Client: My target is the serine/threonine-protein kinase RsbW from Sagittula: MKAQCLDGDRLSIRTSLRSTPDAVSETLREVRVRLNDMPPLDCLDSTWEVIVAEVLNNIVEHAYDDSHTGEIDLTLLFGPTTMNAEFIDYGRAMPNGTLPCPRDADLDVPRADLPEGGFGWMLIHTLASHVEYRHDGGSNRLALELRLDTKS

My starting design is a 66-residue minibinder: SRLLREAVRRLREVAARNPKARKVQHRSGFDIRLLRRHHEEPKLFALIYKEVERYIGYVEALERQQ

Folding the sequences together gives this model.
């Protein structure tokens, strides 16, 4: 894991992890330790951990077959007011090459099937201020922006 | 809280009977960490609780149309 402090109040994290539940848990713990060592980032609520866990767990469950694991390239940029995250994997694309659950459309009259990914994607769209996805040439890229808040 | 644990249990029950919802809440360790932090972050967990209720309502509405 490459972690770089910028201007005393920003943190850049770049890492690669295997697409497994244990690797997700370990990566989240390592990020949490680095945030705890860096005021004022030690006062953040857990929203970043929830949303990053949801995205990583969706990749673990979707992108690679049960018999094969792959790599996930994670970039986290903690700024003064926002976190930006980028998730790159090399597994199966999302169905139709699109995010399963646009925040504004999926909560209306239930005339359509459940969104792909279900509750996880609904939560991601609720928590993030911006989400984008692209499948290109054998790789998937998901990018999101999260407004940061402090613990109450 | 008991409310959040009950909501998670209801969410798992809905997922068990609906194949498209089955991907919910089977992540390693995630549910336990949510429960342990609920008392420290009441605003965040109130929002998560509302999203769980909304999702359950959505799934139940779809089931009524089938």
């Amino acid at each position: 894991m490459k972690a770089q402090c910028l201007d005393g109040d920003r943190l850049s994290i770049r890492t690669s992890l295997r697409s497994t539940p244990d690797a997700v848990s370990e990566t989240l713990r390592e990020v949490r330790v680095r945030l705890n060592d860096m005021p004022p980032l030690d006062c953040l609520d857990s929203t970043w951990e929830v949303i990053v866990a949801e995205v990583l767990n969706n990749i673990v469950e979707h992108a690679y077959d049960d018999s094969h694991t792959g790599e996930i390239d994670l970039t986290l940029l903690f700024g003064p007011t926002t976190m930006n995250a980028e998730f790159i994997d090399y597994g199966r694309a999302m169905p139709n090459g699109t995010l399963p659950c646009p925040r504004d459309a999926d909560l209306d009259v239930p005339r359509a099937d459940l969104p792909e990914g279900g509750f996880g994607w609904m939560l991601i769209h609720t928590l993030a201020s911006h989400v984008e996805y692209r499948h290109d040439g054998g790789s998937n890229r998901l990018a999101l922006e999260l407004r940061l808040d402090t613990k109450s | 809280s008991r409310l959040l644990r009950e909501a998670v249990r209801r969410l798992r029950e809905v997922a068990a009977r609906n194949p498209k919802a089955r991907k919910v809440q089977h992540r390693s360790g995630f549910d336990i960490r949510l429960l342990r932090r609920h008392h420290e972050e009441p605003k965040l967990f109130a929002l998560i609780y509302k999203e769980v209720e909304r999702y359950i309502g959505y799934v139940e509405a779809l089931e009524r149309q089938q």

How does it sit?

Consultant: Every structure and binding effect here is a computed prediction, not an experimental finding. The binder's third helix lies along target Val50, Phe119, Met122 and Leu123, reaching target Leu114. Its second helix meets target Asn57 and Phe119, and the loop between them hydrogen-bonds to target Ser46.

Client: What about Leu44→Ile + Tyr55→Trp? Leu44 touches target Ser46 and Thr47; Tyr55 touches target Leu114, Gly118, Phe119 and Met122.

Consultant: This variant is predicted to bind more weakly, with no reliable pose. Either the altered branching or the larger ring might fit poorly.

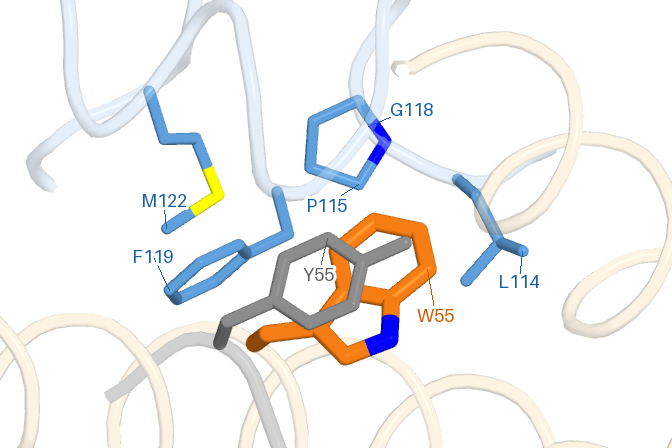
Tyr55→Trp near target Leu114, Phe119 and Met122, with the old side chain gray, the new orange and target residues blue. Each close-up shows one of several predicted models, with close polar atoms joined by dashes; the text follows the consensus of the predictions, so the two can differ.

Client: And Leu11→Gly, in the first helix, which has no stable target contact?

Consultant: Expect a much weaker binder, with no dependable placement. Glycine may destabilize the helix and undermine the fold.

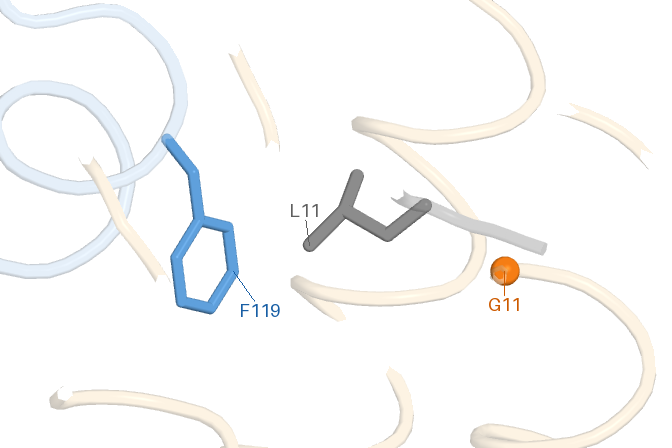
Leu11→Gly, shown with target Phe119.

Client: Leu44→Glu, against target Ser46 and Thr47?

Consultant: It is predicted to be very damaging. No convincing pose emerges, perhaps because a carboxylate is costly to bury there.

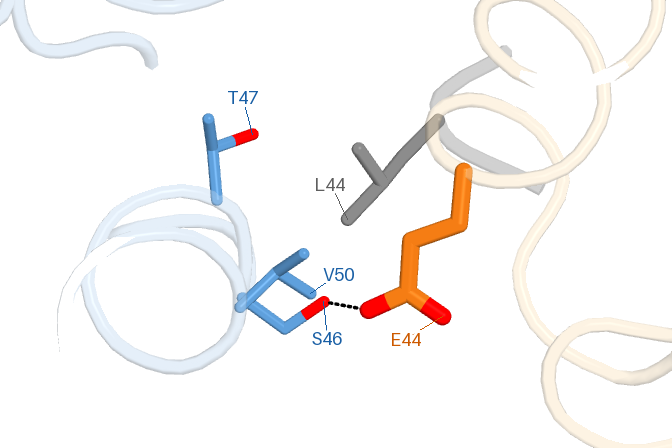
Leu44→Glu near target Ser46, Thr47 and Val50.

Client: Phe30 in the second helix grazes target Glu54. What does Phe30→His do?

Consultant: It is expected to enhance affinity greatly and replaces the start as incumbent. His30 hydrogen-bonds to target Glu54, probably satisfying a carboxylate that phenylalanine cannot. The binder shifts, bringing its Leu34 and His38 onto target Val50, though its Lys20 loses a salt bridge to target Asp113.

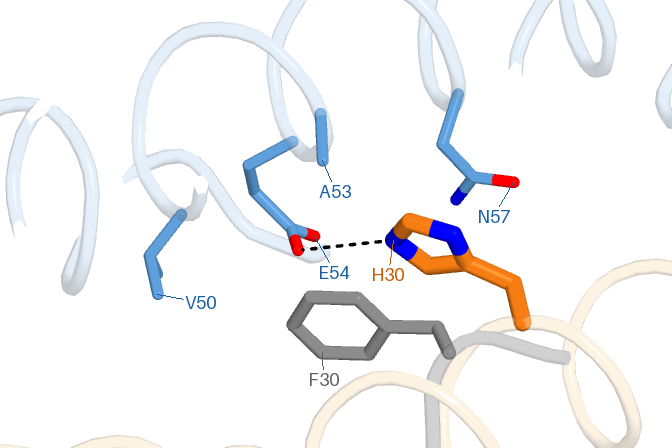
Phe30→His near target Ala53, Glu54 and Asn57.

Client: His38→Leu, where histidine rests on target Val50?

Consultant: That variant is predicted to bind far more weakly. Leu38 finds no lasting contact, the binder moves, and His30 loses its hydrogen bond. His38 may help hold the helix in position.

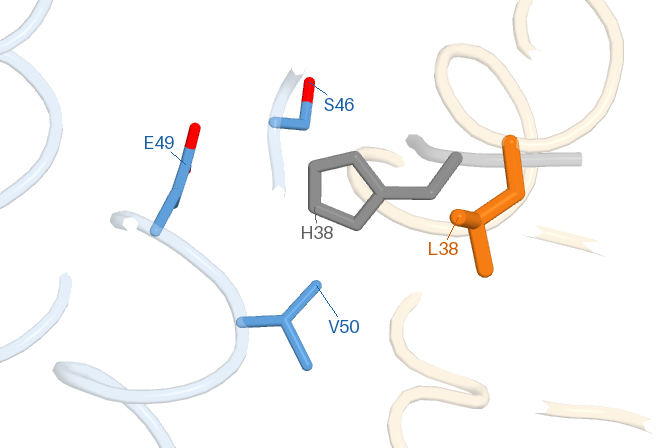
His38→Leu near target Ser46, Glu49 and Val50.

Client: His26→Lys + Ile48→Trp? His26 meets target Glu61, and Ile48 brushes target Leu123.

Consultant: Predicted affinity drops sharply. Trp48 reaches target Phe119 and Leu123, but Lys26 holds nothing, and His30's hydrogen bond and His38's packing disappear. The third helix's gain seems to come at the second's expense.

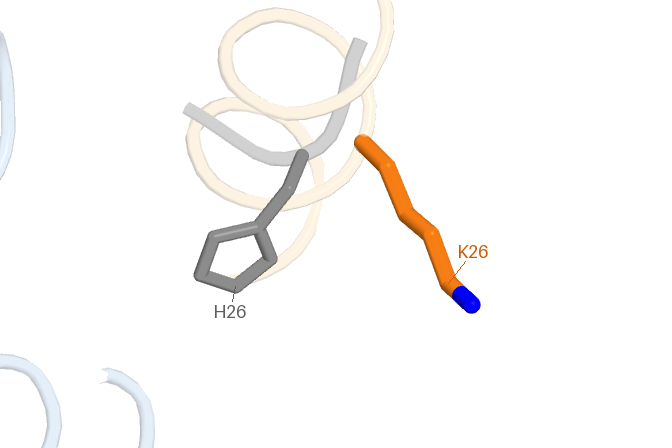
His26→Lys, with the old binder laid onto the new pose and no target residue close enough to draw.

Client: Ile48→Lys + Tyr55→Phe, with Tyr55 now against target Phe119?

Consultant: The pair is expected to reduce affinity severely, leaving the pose uncertain. Charge near target Leu123 is one suspect, but the missing hydroxyl could also matter.

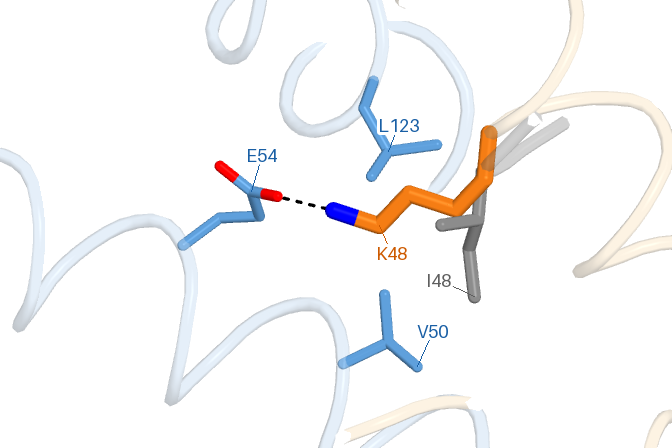
Ile48→Lys near target Val50, Glu54 and Leu123.

Client: Leu47 lies against target Thr126 and Leu127, and Arg54 against target Met122. What about Leu47→Pro + Arg54→Ile?

Consultant: A far weaker binder is expected, with no trustworthy pose. Proline probably disrupts the third helix, although neither mutation is seen alone.

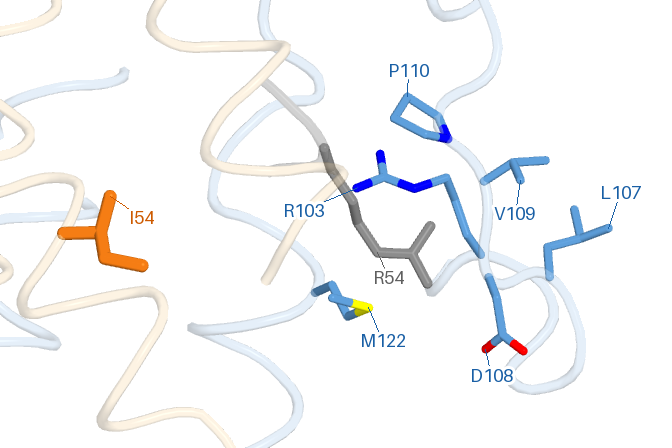
Arg54→Ile near target Leu107, Pro110 and Met122, with the variant laid onto the earlier pose.

Client: Arg37 has no consistent partner in the incumbent. Arg37→Tyr?

Consultant: It is predicted to be highly damaging. Tyr37 settles on target Ser46 and Val50, while the binder shifts and its Leu34 and His38 leave that valine. The ring seems to displace them.

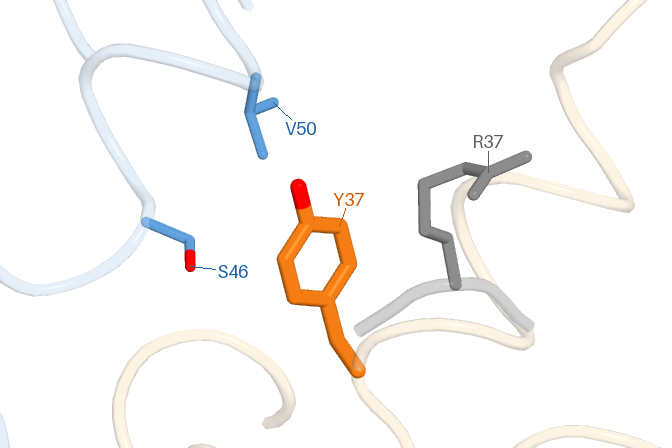
Arg37→Tyr near target Ser46 and Val50, with the old binder laid onto the new pose.

Client: And Arg37→Trp + Tyr58→Lys, where Tyr58 contacts target Ala112 and Phe119?

Consultant: This is predicted to bind much more weakly. The pose changes, with Lys58 on target Met122 and Trp37 taking target Val50 from Leu34 and His38. That echoes the tyrosine variant, though lysine may contribute.

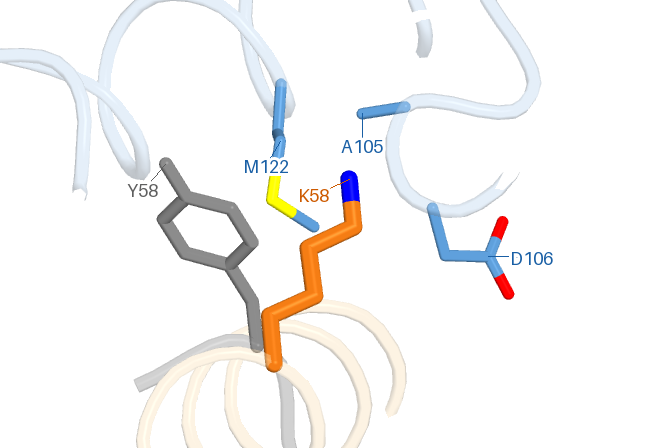
Tyr58→Lys near target Ala105, Asp106 and Met122, with the old binder laid onto the new pose.

Client: Leu34→Met + Tyr58→His? Leu34 sits on target Val50, Tyr58 on target Ala112 and Phe119.

Consultant: The combination is predicted to bind more tightly and becomes the incumbent. Met34 spans target Val50 and Ala53, while His58 nestles against target Leu114, Pro115 and Phe119. Binder Arg27 gains a hydrogen bond to that phenylalanine's backbone. A flexible chain and a smaller ring may both fit better, but their contributions cannot be separated.

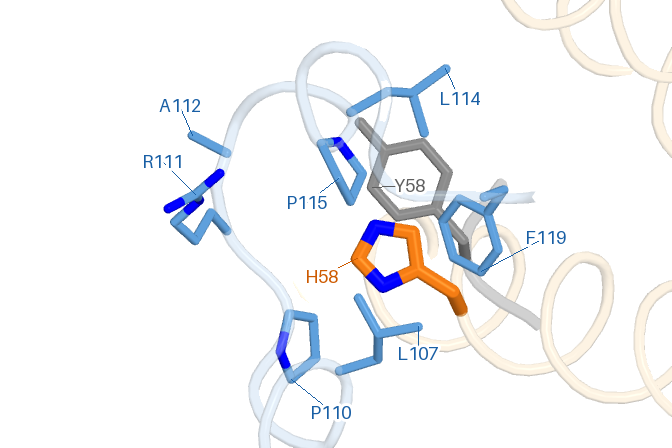
Tyr58→His near target Leu114, Pro115 and Phe119.

Client: Met34→Phe + Leu47→Phe, starting from contacts with target Val50 and Ala53, and target Thr126, respectively?

Consultant: Affinity is expected to fall steeply. Phe34 adds target Leu28 and Glu49, and Phe47 keeps its partner. Yet the binder shifts, breaking Arg27's new hydrogen bond and Arg22's salt bridge to target Asp66. Either ring may be too bulky.

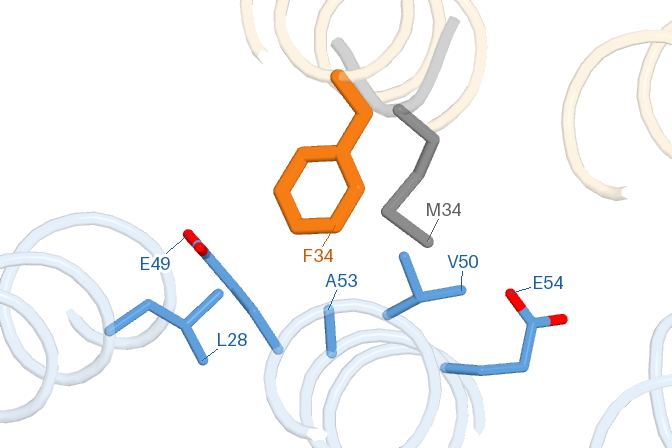
Met34→Phe near target Leu28, Glu49, Val50 and Ala53.

Client: His30 touches target Ala53 and Asn57 and bonds to target Glu54. What about reverting it, His30→Phe?

Consultant: That is expected to make a much weaker binder. Phe30 moves to target Phe119 as the pose changes, and the same Arg22 and Arg27 links break. This supports histidine's hydrogen bond as an anchor.

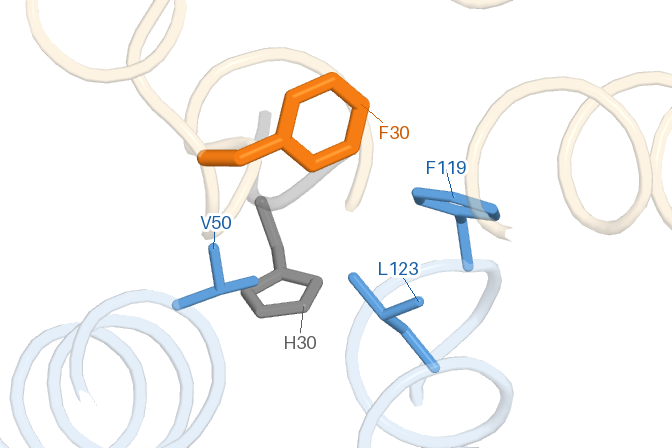
His30→Phe near target Val50, Phe119 and Leu123, with the old binder laid onto the new pose.

Client: Leu47→Phe + Gln65→Arg? Leu47 touches target Thr126; Gln65 has no regular contact.

Consultant: The prediction is far weaker binding. Phe47 covers target Leu123, Thr126 and Leu127, and Arg65 skims target Ala112, but the binder moves and loses those two arginine links. Phe47 appears in two weakened variants, making it suspect, though never isolated.

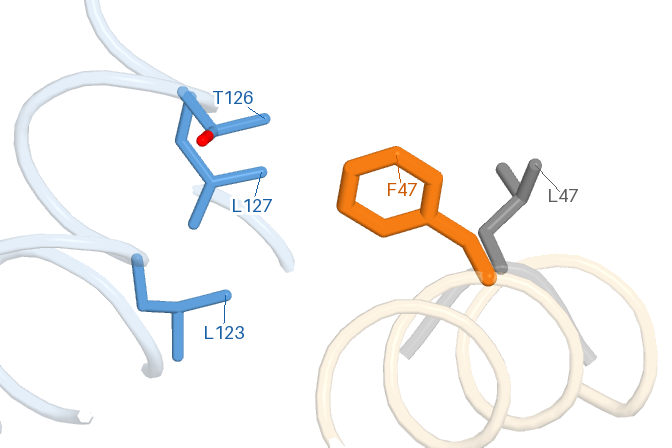
Leu47→Phe near target Leu123, Thr126 and Leu127, with the old binder laid onto the new pose.

Client: Arg37→Lys + Leu44→Met? Arg37 now pairs with target Glu49, near the like-charged target Arg32. Leu44 touches target Ser46, Thr47 and Val50.

Consultant: These are predicted to be tolerated, with essentially no change, so the incumbent stays. Lys37 keeps the salt bridge and Met44 retains target Thr47 and Val50, although binder Glu41 loses some contacts with target Ser46. Conserving charge and flexible hydrophobic bulk probably suffices.

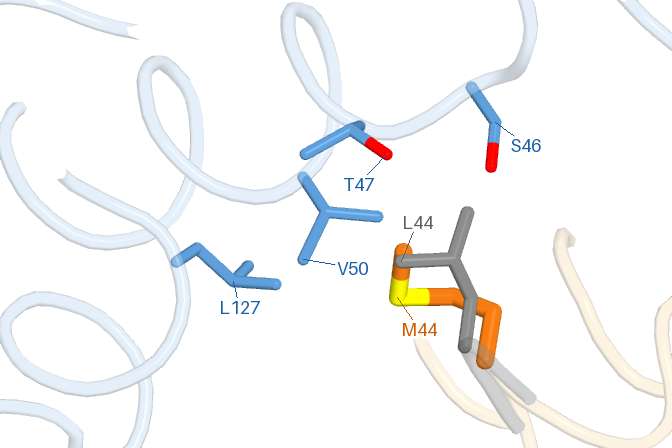
Leu44→Met near target Ser46, Thr47 and Val50.

Client: Glu51 hydrogen-bonds to the backbone of target Gly120. Glu51→Val?

Consultant: It is expected to reduce affinity substantially. Val51 lies against target Met122, Leu123 and Thr126, but its side chain cannot hydrogen-bond, and the Arg22 and Arg27 links go too. Nonpolar packing apparently does not compensate.

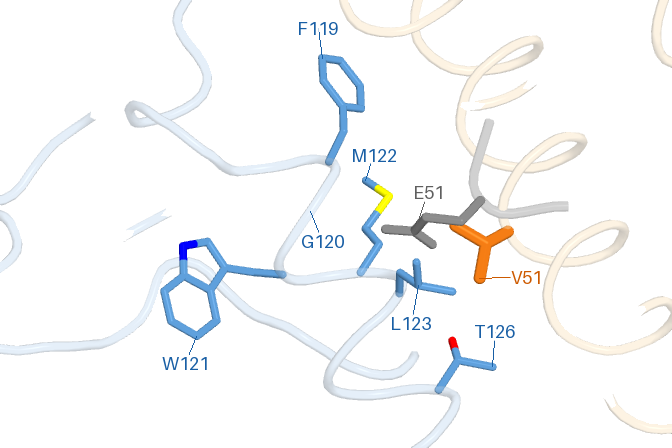
Glu51→Val near target Gly120, Met122, Leu123 and Thr126.

Client: Arg27→Leu? The arginine forms a salt bridge with target Glu54 and hydrogen bonds with target Glu61 and Phe119.

Consultant: That is predicted to be severely damaging. Leu27 has no firm contact, and the shifted pose puts binder Asp31 near target Glu54. Losing the positive charge probably leaves this acidic patch poorly matched.

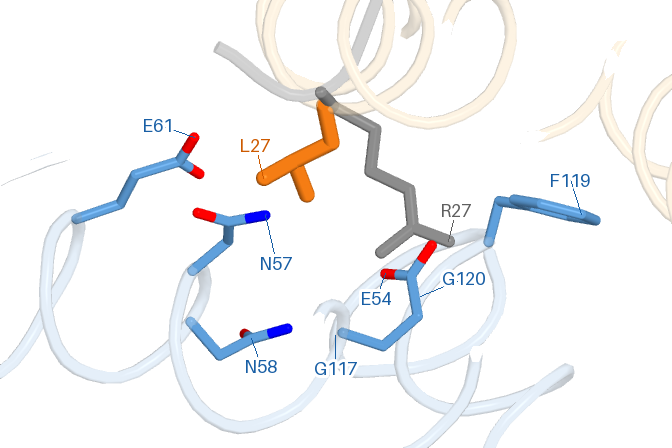
Arg27→Leu near target Glu54, Glu61 and Phe119.

Client: And His30→Tyr, at the hydrogen bond to target Glu54?

Consultant: It is predicted to bind much more weakly. Tyr30 only grazes target Leu28 and Asn57, and the Arg22 and Arg27 links vanish. Its hydroxyl probably sits too far out to replace histidine's ring nitrogen.

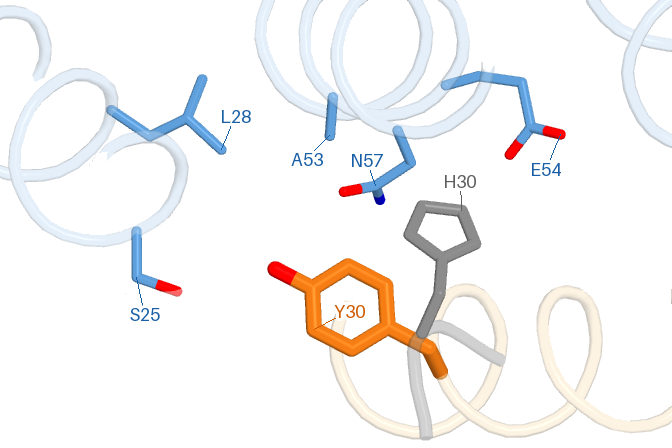
His30→Tyr near target Leu28, Glu54 and Asn57.

Client: Which design comes out best?

Consultant: The one carrying Phe30→His + Leu34→Met + Tyr58→His, predicted to bind far more tightly than the start, with a confidently modelled interface: SRLLREAVRRLREVAARNPKARKVQHRSGHDIRMLRRHHEEPKLFALIYKEVERYIGHVEALERQQ

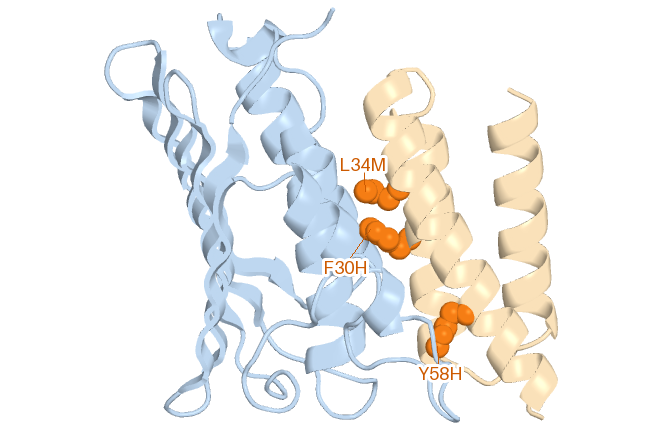
The final complex, with the target pale blue, the binder pale orange and side chains that differ from the start as orange spheres.

Client: So what does this target want?

Consultant: The predictions favor polar anchors around closely fitted packing. Binder His30 and Arg27 engage target Glu54, and Glu51 bonds to the backbone of target Gly120. Target Val50 suits binder Met34, His38 and Ile48, with leucine or methionine at 44. Binder Tyr55 and His58 cover target Phe119, and arginine or lysine at 37 pairs with target Glu49.

They disfavor replacing those anchors with hydrophobic residues, putting large rings at binder positions 30 or 37, and placing an acid at 44 or glycine at 11. Proline at 47, extra bulk at 34, 47 or 48, and charge at 48 also look risky, though seen only in pairs. New contacts repeatedly fail to make up for disturbing the second helix's hold.